The binder covers a largely helical surface of ribose-phosphate pyrophosphokinase from Alphaproteobacteria, where exposed leucines and aromatic side chains lie among charged and polar residues, with loops at the margins.

Target sequence: MFDPIEVRELLIGAARAGNALTYSQMLRLLGYRFTRPKMRALCKVLDSIDQDGRVAGEPDLAVLVVRQSDGLPGQGWFVARSHLAETMKGTWPLDWEGADAKAYVKLHQEQAFEYWRER

The binder is a 124-residue nanobody (VHH) with this starting sequence: QVQLQESGGGLVQPGGSLRLSCAASGFTFSHPFMSWVRQAPEKGLEWVSTILGSGRSSYYKDSVKGRFTVSRDNAKNTLYLQMNSLKPEDAAQYYCAREQGAGGSLPAKGEILRGQGTQVTVSS

The two are predicted to dock like this:
């Protein structure tokens, strides 16, 4: 359904520009209208892209795709990091069980922006 | 393979200073943000400080702001923590850390990679 190469290229473009994209913007750029099934399918491709990027030593890119309502990634991004939250008992680097998840997301976004800015 | 090795711990009096170092290898050091975390006896890991890959921005736990300074020398693959005005509550095993997903090996999402740590003891 989604071409992982095309999705990855869009995310790298966003990283180079220093911008996040909403799920709707991503789907529109890929030629689709927003629907919940399409958004779920996109999220699976985003997870696969990040797994491959980690093998290649690249920063996560899925963190650049956010909800329009609050500018945060969907819950699946946070669930994928539940091991970290369990290990740190909510102290890393902000207490994401009771702290502002936006700062943690910003750290990951800035990591991607810095990596891709000159590549 | 990824290696992180902390050093520079020791015994100091309250109000004293220490400078911790972390030698890194096995990944492109300048890519990931790096953190210092600490663990006192029978406590979980506590976040202390984080610095971006470029060194451009640094972040601190409130209780250490103004006393601790994190820095990195990307040419030497080394992370530092300058600790001033040390208090008894700062006594802990200190670790440099990074999250899985940058550099080298196959990642597991959300894991913290850290070294063996270096002990900081604060007593009169």
């Amino acid at each position: 359904m989604f071409d992982p190469i095309e999705v990855r290229e869009l995310l790298i473009g966003a990283a180079r520009a220093g911008n996040a994209l909403t799920y709707s913007q991503m789907l529109r750029l890929l030629g689709y209208r927003f629907t919940r099934p399409k958004m779920r399918a996109l999220c699976k491709v985003l997870d696969s892209i990040d797994q491959d990027g980690r093998v290649a030593g690249e920063p996560d890119l899925a963190v650049l795709v956010v909800r329009q309502s609050d500018g945060l990634p969907g819950q699946g991004w946070f669930v994928a990091r539940s091991h970290l939250a369990e290990t740190m008992k909510g102290t890393w680097p902000l207490d994401w069980e009771g702290a502002d998840a936006k700062a943690y997301v910003k750290l990951h976004q800035e990591q991607a922006f810095e990596y891709w800015r000159e590549r | 393979q990824v290696q992180l090795q902390e050093s520079g711990g020791g015994l100091v009096q309250p109000g004293g200073s220490l400078r911790l170092s972390c030698a890194a290898s096995g990944f492109t050091f300048s890519h990931p943000f790096m953190s210092w975390v600490r663990q006192a006896p029978e406590k979980g890991l506590e976040w202390v400080s984080t610095i971006l890959g470029s060194g451009r921005s640094s972040y601190y736990k409130d209780s250490v702001k103004g006393r601790f300074t994190v820095s990195r020398d990307n040419a030497k693959n080394t992370l530092y923590l300058q600790m001033n005005s040390l208090k008894p509550e700062d006594a802990a095993q200190y670790y440099c850390a990074r999250e899985q997903g940058a550099g080298g090996s196959l990642p597991a999402k959300g894991e913290i990679l850290r070294g063996q740590g270096t002990q900081v003891t604060v007593s009169s």

Numbering runs sequentially along each chain and follows no antibody scheme. Initially, the binder's CDR1 and CDR2 loops meet the target helix running through Leu107 to Tyr115, while CDR3 reaches target Tyr104 and the segment from Ala80 to Met88. Binder framework residues Leu45 and Trp47 rest on target Met88 and Trp92, respectively.

All structures are computed models and all binding outcomes are predictions drawn from them, not measurements. Each candidate is made from, and compared with, the incumbent, meaning the best design up to that point.

## Candidate 1: position 110

The mutation is glycine 110 to valine in CDR3, where the glycine only grazes target Arg81, His83 and Leu84. It is a predicted gain for binding, and the candidate becomes the incumbent.

Val110 packs against target Arg81 and Leu84 and forms backbone hydrogen bonds with Ala80 and His83. The binder shifts, and its Lys109 loses a salt bridge to target Asp47. The branched nonpolar side chain probably fills space that glycine leaves empty, outweighing that loss.

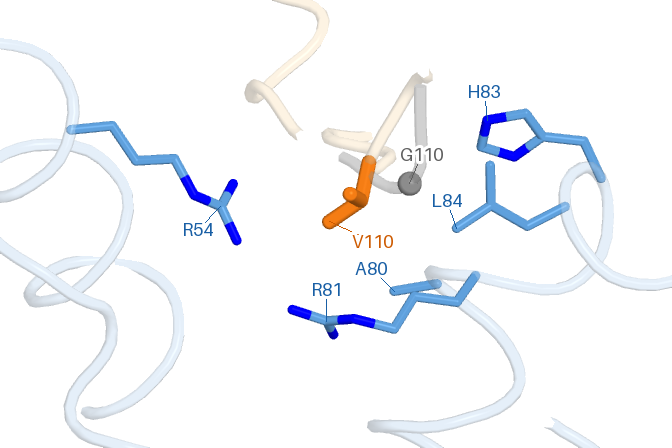
Glycine 110 to valine near target Ala80, Arg81, His83 and Leu84, with the old residue in gray, the new in orange and target residues in blue. Dashes in these pictures mark polar contacts in a single prediction; a bond that most other predictions lack is treated as absent in the text.

## Candidate 2: positions 31, 32 and 54

This candidate combines histidine 31 to tyrosine and proline 32 to serine in CDR1 with serine 54 to histidine in CDR2. Binder His31 lies against target Tyr115 and hydrogen-bonds to Arg119 and the Gly57 backbone. Binder Pro32 skims target Gln111, while binder Ser54 hydrogen-bonds to target Glu114. Predicted binding is far worse than that of the incumbent.

The model finds no reliable placement for the binder. Larger rings at two hydrogen-bonding sites may disturb the fit, but the three effects cannot be separated here.

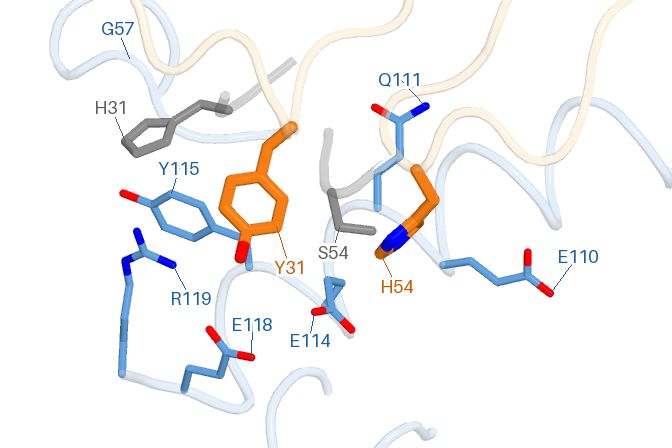
Histidine 31 to tyrosine and serine 54 to histidine, with target Gly57, Glu114, Tyr115 and Arg119.

## Candidate 3: position 54

Serine 54 to asparagine alters a CDR2 residue that contacts target Glu114 and hydrogen-bonds to it through both backbone and side chain. Per the model, binding moves neither up nor down to any clear degree, so serine stays.

Asn54 makes the same contacts, which suggests that either compact polar side chain can partner this carboxylate.

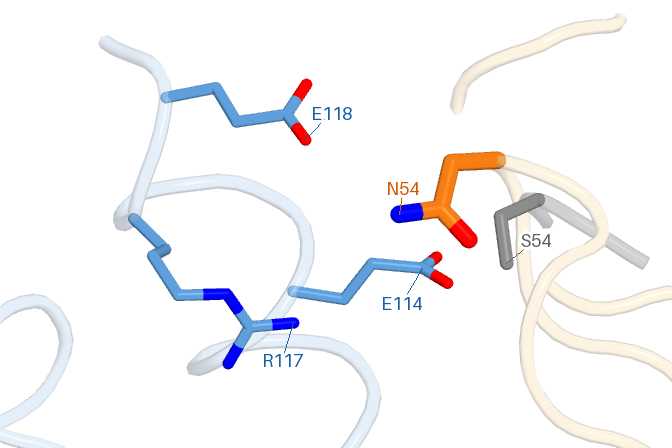
Serine 54 to asparagine, with target Glu114, Arg117 and Glu118.

## Candidate 4: position 99

Glutamate 99 to valine replaces a CDR3 residue that rests on target Tyr104 and hydrogen-bonds to both Tyr104 and His108. Set against the incumbent, the candidate is predicted to bind far more weakly.

No dependable arrangement of the complex emerges. A likely reason is that the valine side chain cannot accept hydrogen bonds, leaving these polar target groups without their partner.

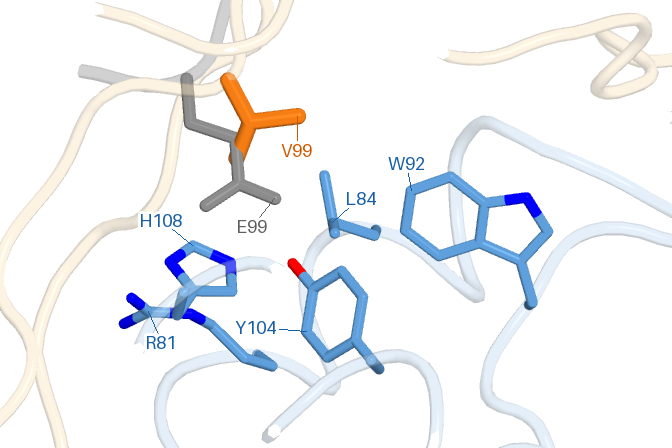
Glutamate 99 to valine, with target Arg81, Tyr104 and His108.

## Candidate 5: position 99

Glutamate 99 to leucine puts a longer nonpolar side chain in place of the same partner of target Tyr104 and His108. The predicted advantage goes to the incumbent by a wide margin.

The binder's position is again uncertain. Since extra reach does not help, the missing carboxylate is a more plausible cause than valine's shortness.

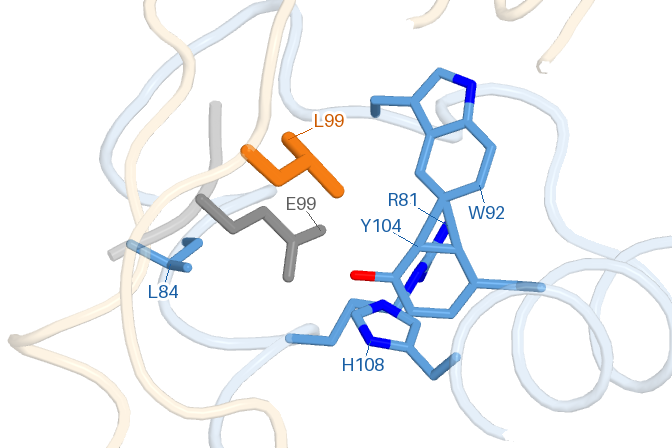
Glutamate 99 to leucine, with target Leu84, Tyr104 and His108.

## Candidate 6: position 54

Serine 54 to histidine, now made alone, changes the CDR2 residue hydrogen-bonded to target Glu114. Its computed effect is to reduce binding, and it is not kept.

His54 retains packing and a hydrogen bond with target Glu114, but the backbone hydrogen bond disappears, as does the bond from binder His31 to target Arg119. The bulky ring may displace the neighboring loops. The loss is smaller than in candidate 2, so the CDR1 mutations probably contribute there.

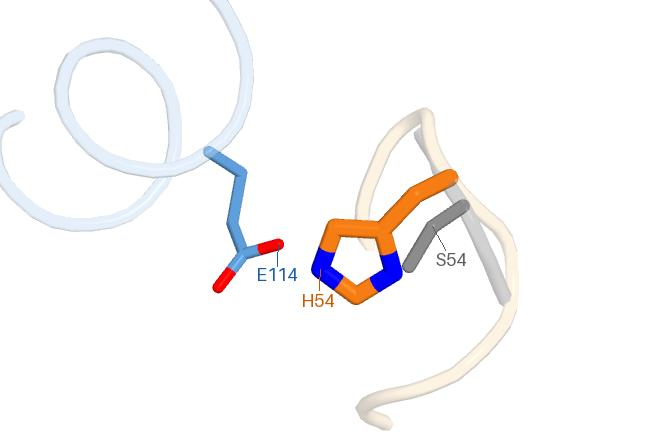
Serine 54 to histidine beside target Glu114.

## Candidate 7: positions 33, 99 and 111

Phenylalanine 33 to tryptophan in CDR1 accompanies glutamate 99 to methionine and glutamate 111 to glutamine in CDR3. Binder Phe33 sits on target Leu107, His108 and Gln111; binder Glu99 bonds to target Tyr104 and His108; and binder Glu111 brushes target His83 and Leu84. The combination is a large predicted loss for binding.

The modeled complex is too uncertain to assign contacts. Removing the Glu99 carboxylate could suffice, judging from candidates 4 and 5, although the other mutations may add to the loss.

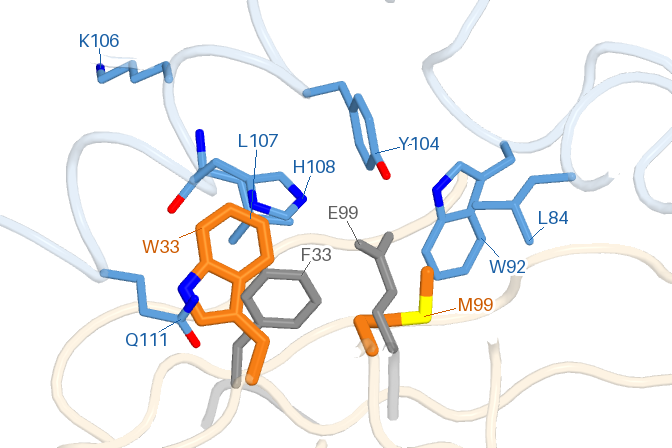
Phenylalanine 33 to tryptophan and glutamate 99 to methionine, overlaid on the earlier design's pose, with target Tyr104, Leu107, His108 and Gln111.

## Candidate 8: position 112

Isoleucine 112 to histidine affects a CDR3 residue nestled against target Leu84 and Trp92. Modeled binding is much worse than that of the incumbent.

The binder cannot be placed with confidence. A flat, polar imidazole is probably a poor match for this hydrophobic patch.

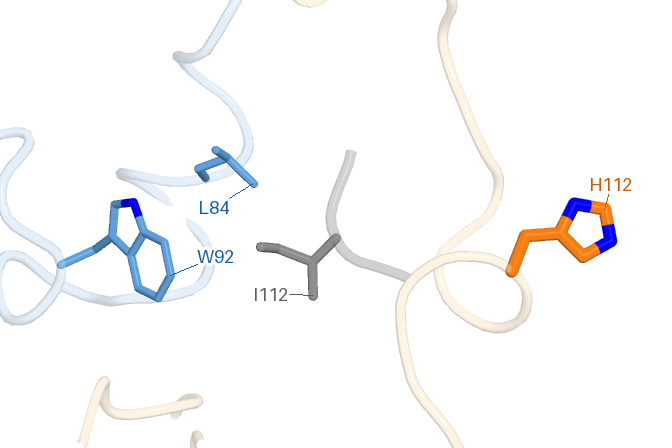
Isoleucine 112 to histidine, overlaid on the earlier design's pose, with target Leu84 and Trp92.

## Candidate 9: position 112

Isoleucine 112 to leucine moves the branch point of the side chain touching target Leu84 and Trp92. Per the model, binding moves upward, and this candidate becomes the incumbent, carrying Val110 and Leu112.

Leu112 keeps the contact with target Leu84 but not Trp92. Binder Glu99 now also touches Leu84, while binder Val110 loses its backbone hydrogen bond to target His83. Leucine preserves the hydrophobic character, and its shape may let CDR3 settle better around target Leu84.

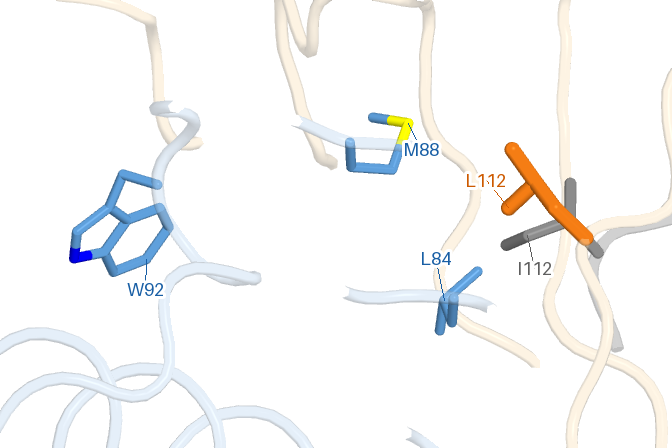
Isoleucine 112 to leucine, with target Leu84, Met88 and Trp92.

## Candidate 10: position 53

Glycine 53 to histidine adds a side chain where CDR2 makes only glancing contact with target Glu114. The candidate is expected to bind far more weakly than the incumbent.

His53 hydrogen-bonds to target Glu114 and packs against it and Tyr115, while binder His31 and Leu52 gain contacts with target Gly57 and Glu110, respectively. These additions do not explain the loss. The loop may need a backbone conformation that glycine adopts more easily.

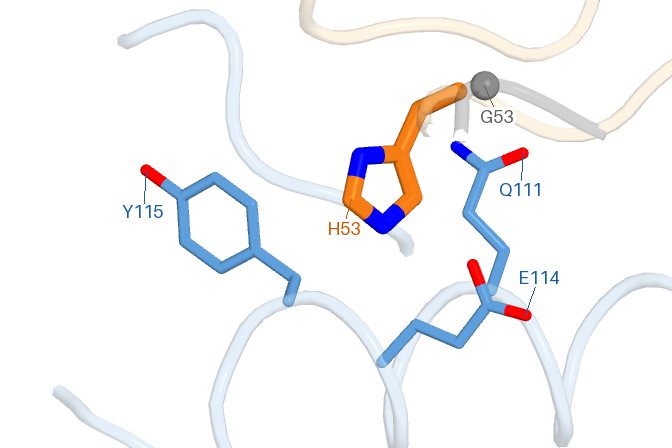
Glycine 53 to histidine, with target Gln111, Glu114 and Tyr115.

## Candidate 11: positions 32, 99 and 108

Proline 32 to valine in CDR1 joins glutamate 99 to aspartate and alanine 108 to isoleucine in CDR3. Binder Pro32 lightly touches target Gln111, as binder Ala108 does target Arg54 and Ala80. Binder Glu99 packs against target Leu84 and Tyr104 and bonds to Tyr104 and His108. The incumbent holds a large predicted advantage.

Val32 remains peripheral, and Asp99 keeps the hydrogen bonds but loses the packing. Ile108 meets target Asp47, Asp50 and Gln51. The shorter acid, or a nonpolar group set against carboxylates, could outweigh the backbone hydrogen bonds gained elsewhere, but neither mutation is tested alone.

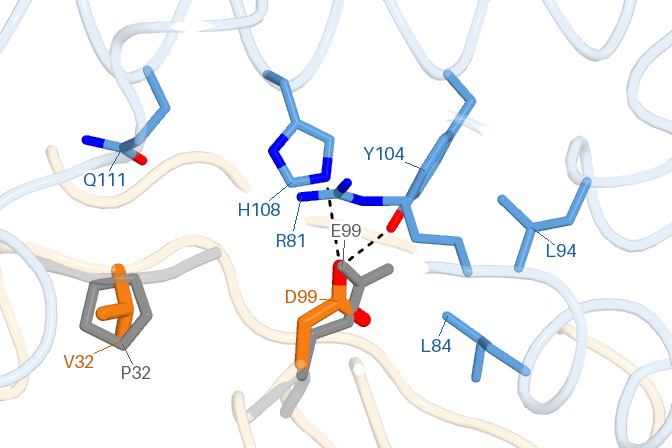
Glutamate 99 to aspartate and proline 32 to valine, with target Leu84, Tyr104, His108 and Gln111.

## Candidate 12: position 108

Alanine 108 to glycine removes a methyl group from a CDR3 residue that just reaches target Arg54 and Ala80. It does essentially nothing to predicted binding, and the incumbent stands.

Gly108 merely skirts target Val79 and Ala80. Binder His31 and Gly53 gain backbone hydrogen bonds to target Gln111, while binder Leu106 loses contact with target Gln51. The methyl group seems to contribute little.

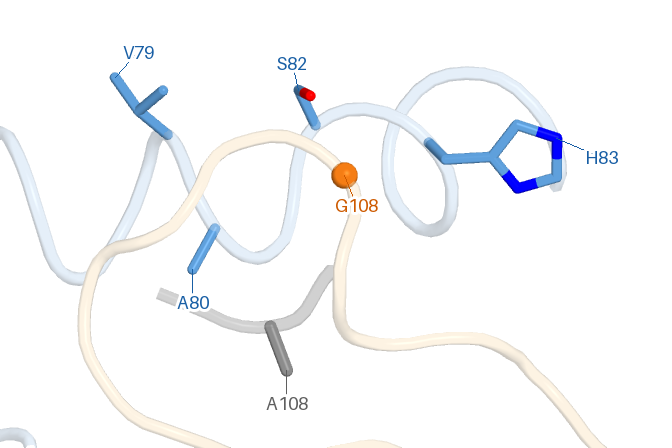
Alanine 108 to glycine, with the old binder overlaid on the new pose, near target Val79, Ala80, Ser82 and His83.

## Candidate 13: position 112

Leucine 112 to asparagine exchanges the CDR3 side chain resting on target Leu84 for an amide of similar shape. The mutation is a large loss for computed binding.

The model yields no trustworthy complex. Together with the histidine result, this suggests that the site needs hydrophobicity as well as a suitable shape.

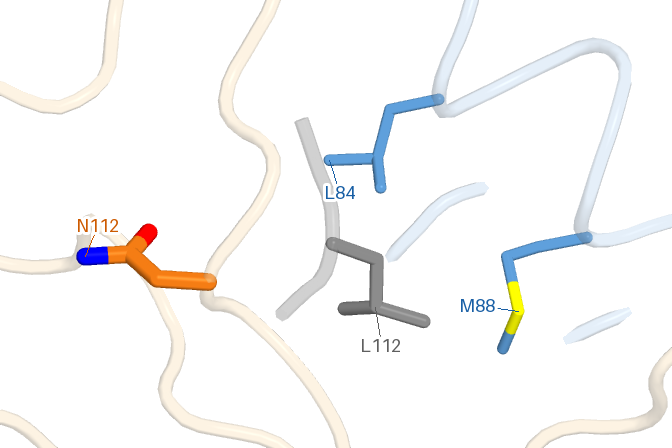
Leucine 112 to asparagine, overlaid on the earlier design's pose, with target Leu84 and Met88.

## Candidate 14: positions 32, 33 and 108

Proline 32 to histidine and phenylalanine 33 to leucine in CDR1 are combined with alanine 108 to glycine in CDR3. Binder Pro32 and Ala108 have only marginal contacts, whereas Phe33 lies on target Leu107, His108 and Gln111, with a backbone hydrogen bond to Gln111. Predicted binding is better than that of the incumbent, and all three mutations are carried forward.

Leu33 keeps the packing without that hydrogen bond, and His32 and Gly108 stay peripheral. Binder His31 gains a backbone hydrogen bond to target Gln111, and binder Thr50 and Leu52 pick up target Tyr104 and Glu110, respectively. Backbone hydrogen bonds involving target Gly57 and Glu114 are lost, along with the contact between binder Tyr59 and target Leu107. Because Gly108 alone is neutral, the CDR1 pair probably matters, perhaps by reseating the loop on the helix, but neither member can be credited individually.

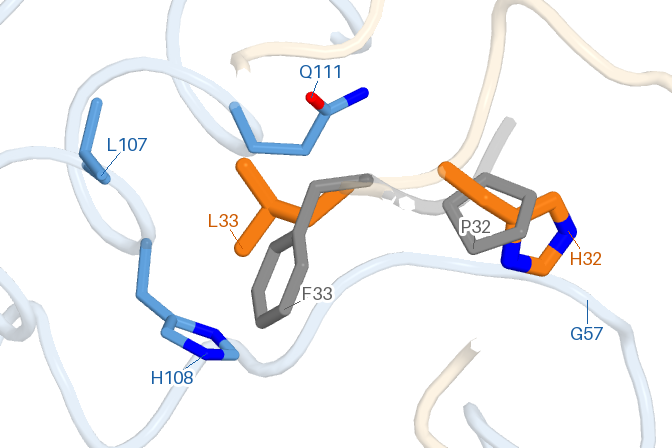
Phenylalanine 33 to leucine and proline 32 to histidine, with target Gly57, Leu107, His108 and Gln111.

## Candidate 15: position 99

Glutamate 99 to alanine shortens the CDR3 residue that now forms a salt bridge with target Arg81 and both contacts and hydrogen-bonds to Tyr104. Per the model, binding moves sharply downward, so glutamate stays.

Ala99 has no persistent target contact. Some packing is gained elsewhere, but binder Thr50, Leu106 and Lys109 lose interactions with target Tyr104, His83 and Val79, respectively. The long acidic side chain appears to anchor the surrounding interface.

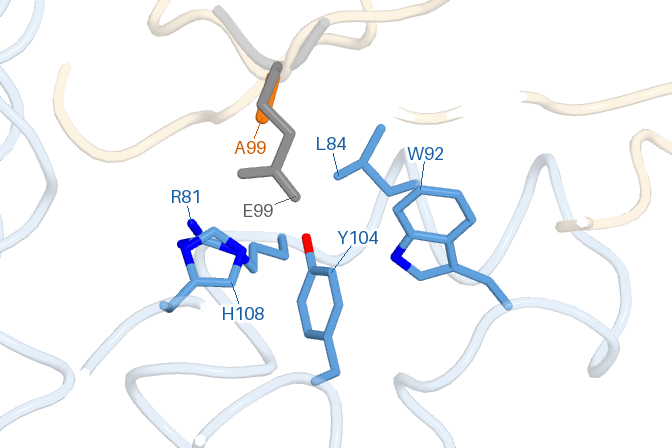
Glutamate 99 to alanine, with target Arg81, Tyr104 and His108.

## The best design and what the predictions favor

Candidate 14 is the best overall, with a confidently modeled interface and far better predicted binding than the starting design. It differs from the start at His32, Leu33, Gly108, Val110 and Leu112.

Its sequence is: QVQLQESGGGLVQPGGSLRLSCAASGFTFSHHLMSWVRQAPEKGLEWVSTILGSGRSSYYKDSVKGRFTVSRDNAKNTLYLQMNSLKPEDAAQYYCAREQGAGGSLPGKVELLRGQGTQVTVSS

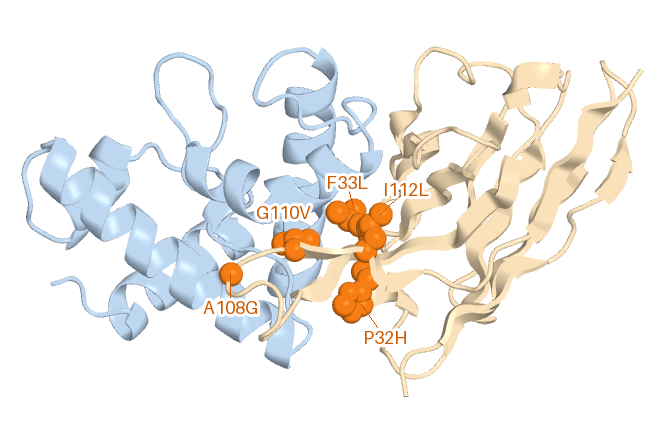
The whole final complex, with the target in pale blue, the binder in pale orange and side chains that differ from the start as orange spheres.

In CDR3, the predictions favor glutamate at binder position 99, facing target Arg81 and Tyr104. They also favor aliphatic residues nearby: valine at 110 against target Ala80 and Arg81, and leucine at 112 by the patch formed by target Leu84 and Trp92.

In CDR1 and CDR2, they favor glycine at 53 and a compact hydrogen-bonding residue, serine or asparagine, at 54 beside target Glu114. Leucine at 33, on target Leu107 and His108, is supported only together with binder His32 and Gly108. Binder His31, Leu52 and framework Leu45 and Trp47 also carry the modeled interface, though none is varied alone.

The predictions disfavor nonpolar replacements at binder position 99, polar side chains at 112, and histidine at 53 or 54. Aspartate at 99 and isoleucine at 108 are suspect only from a combined test.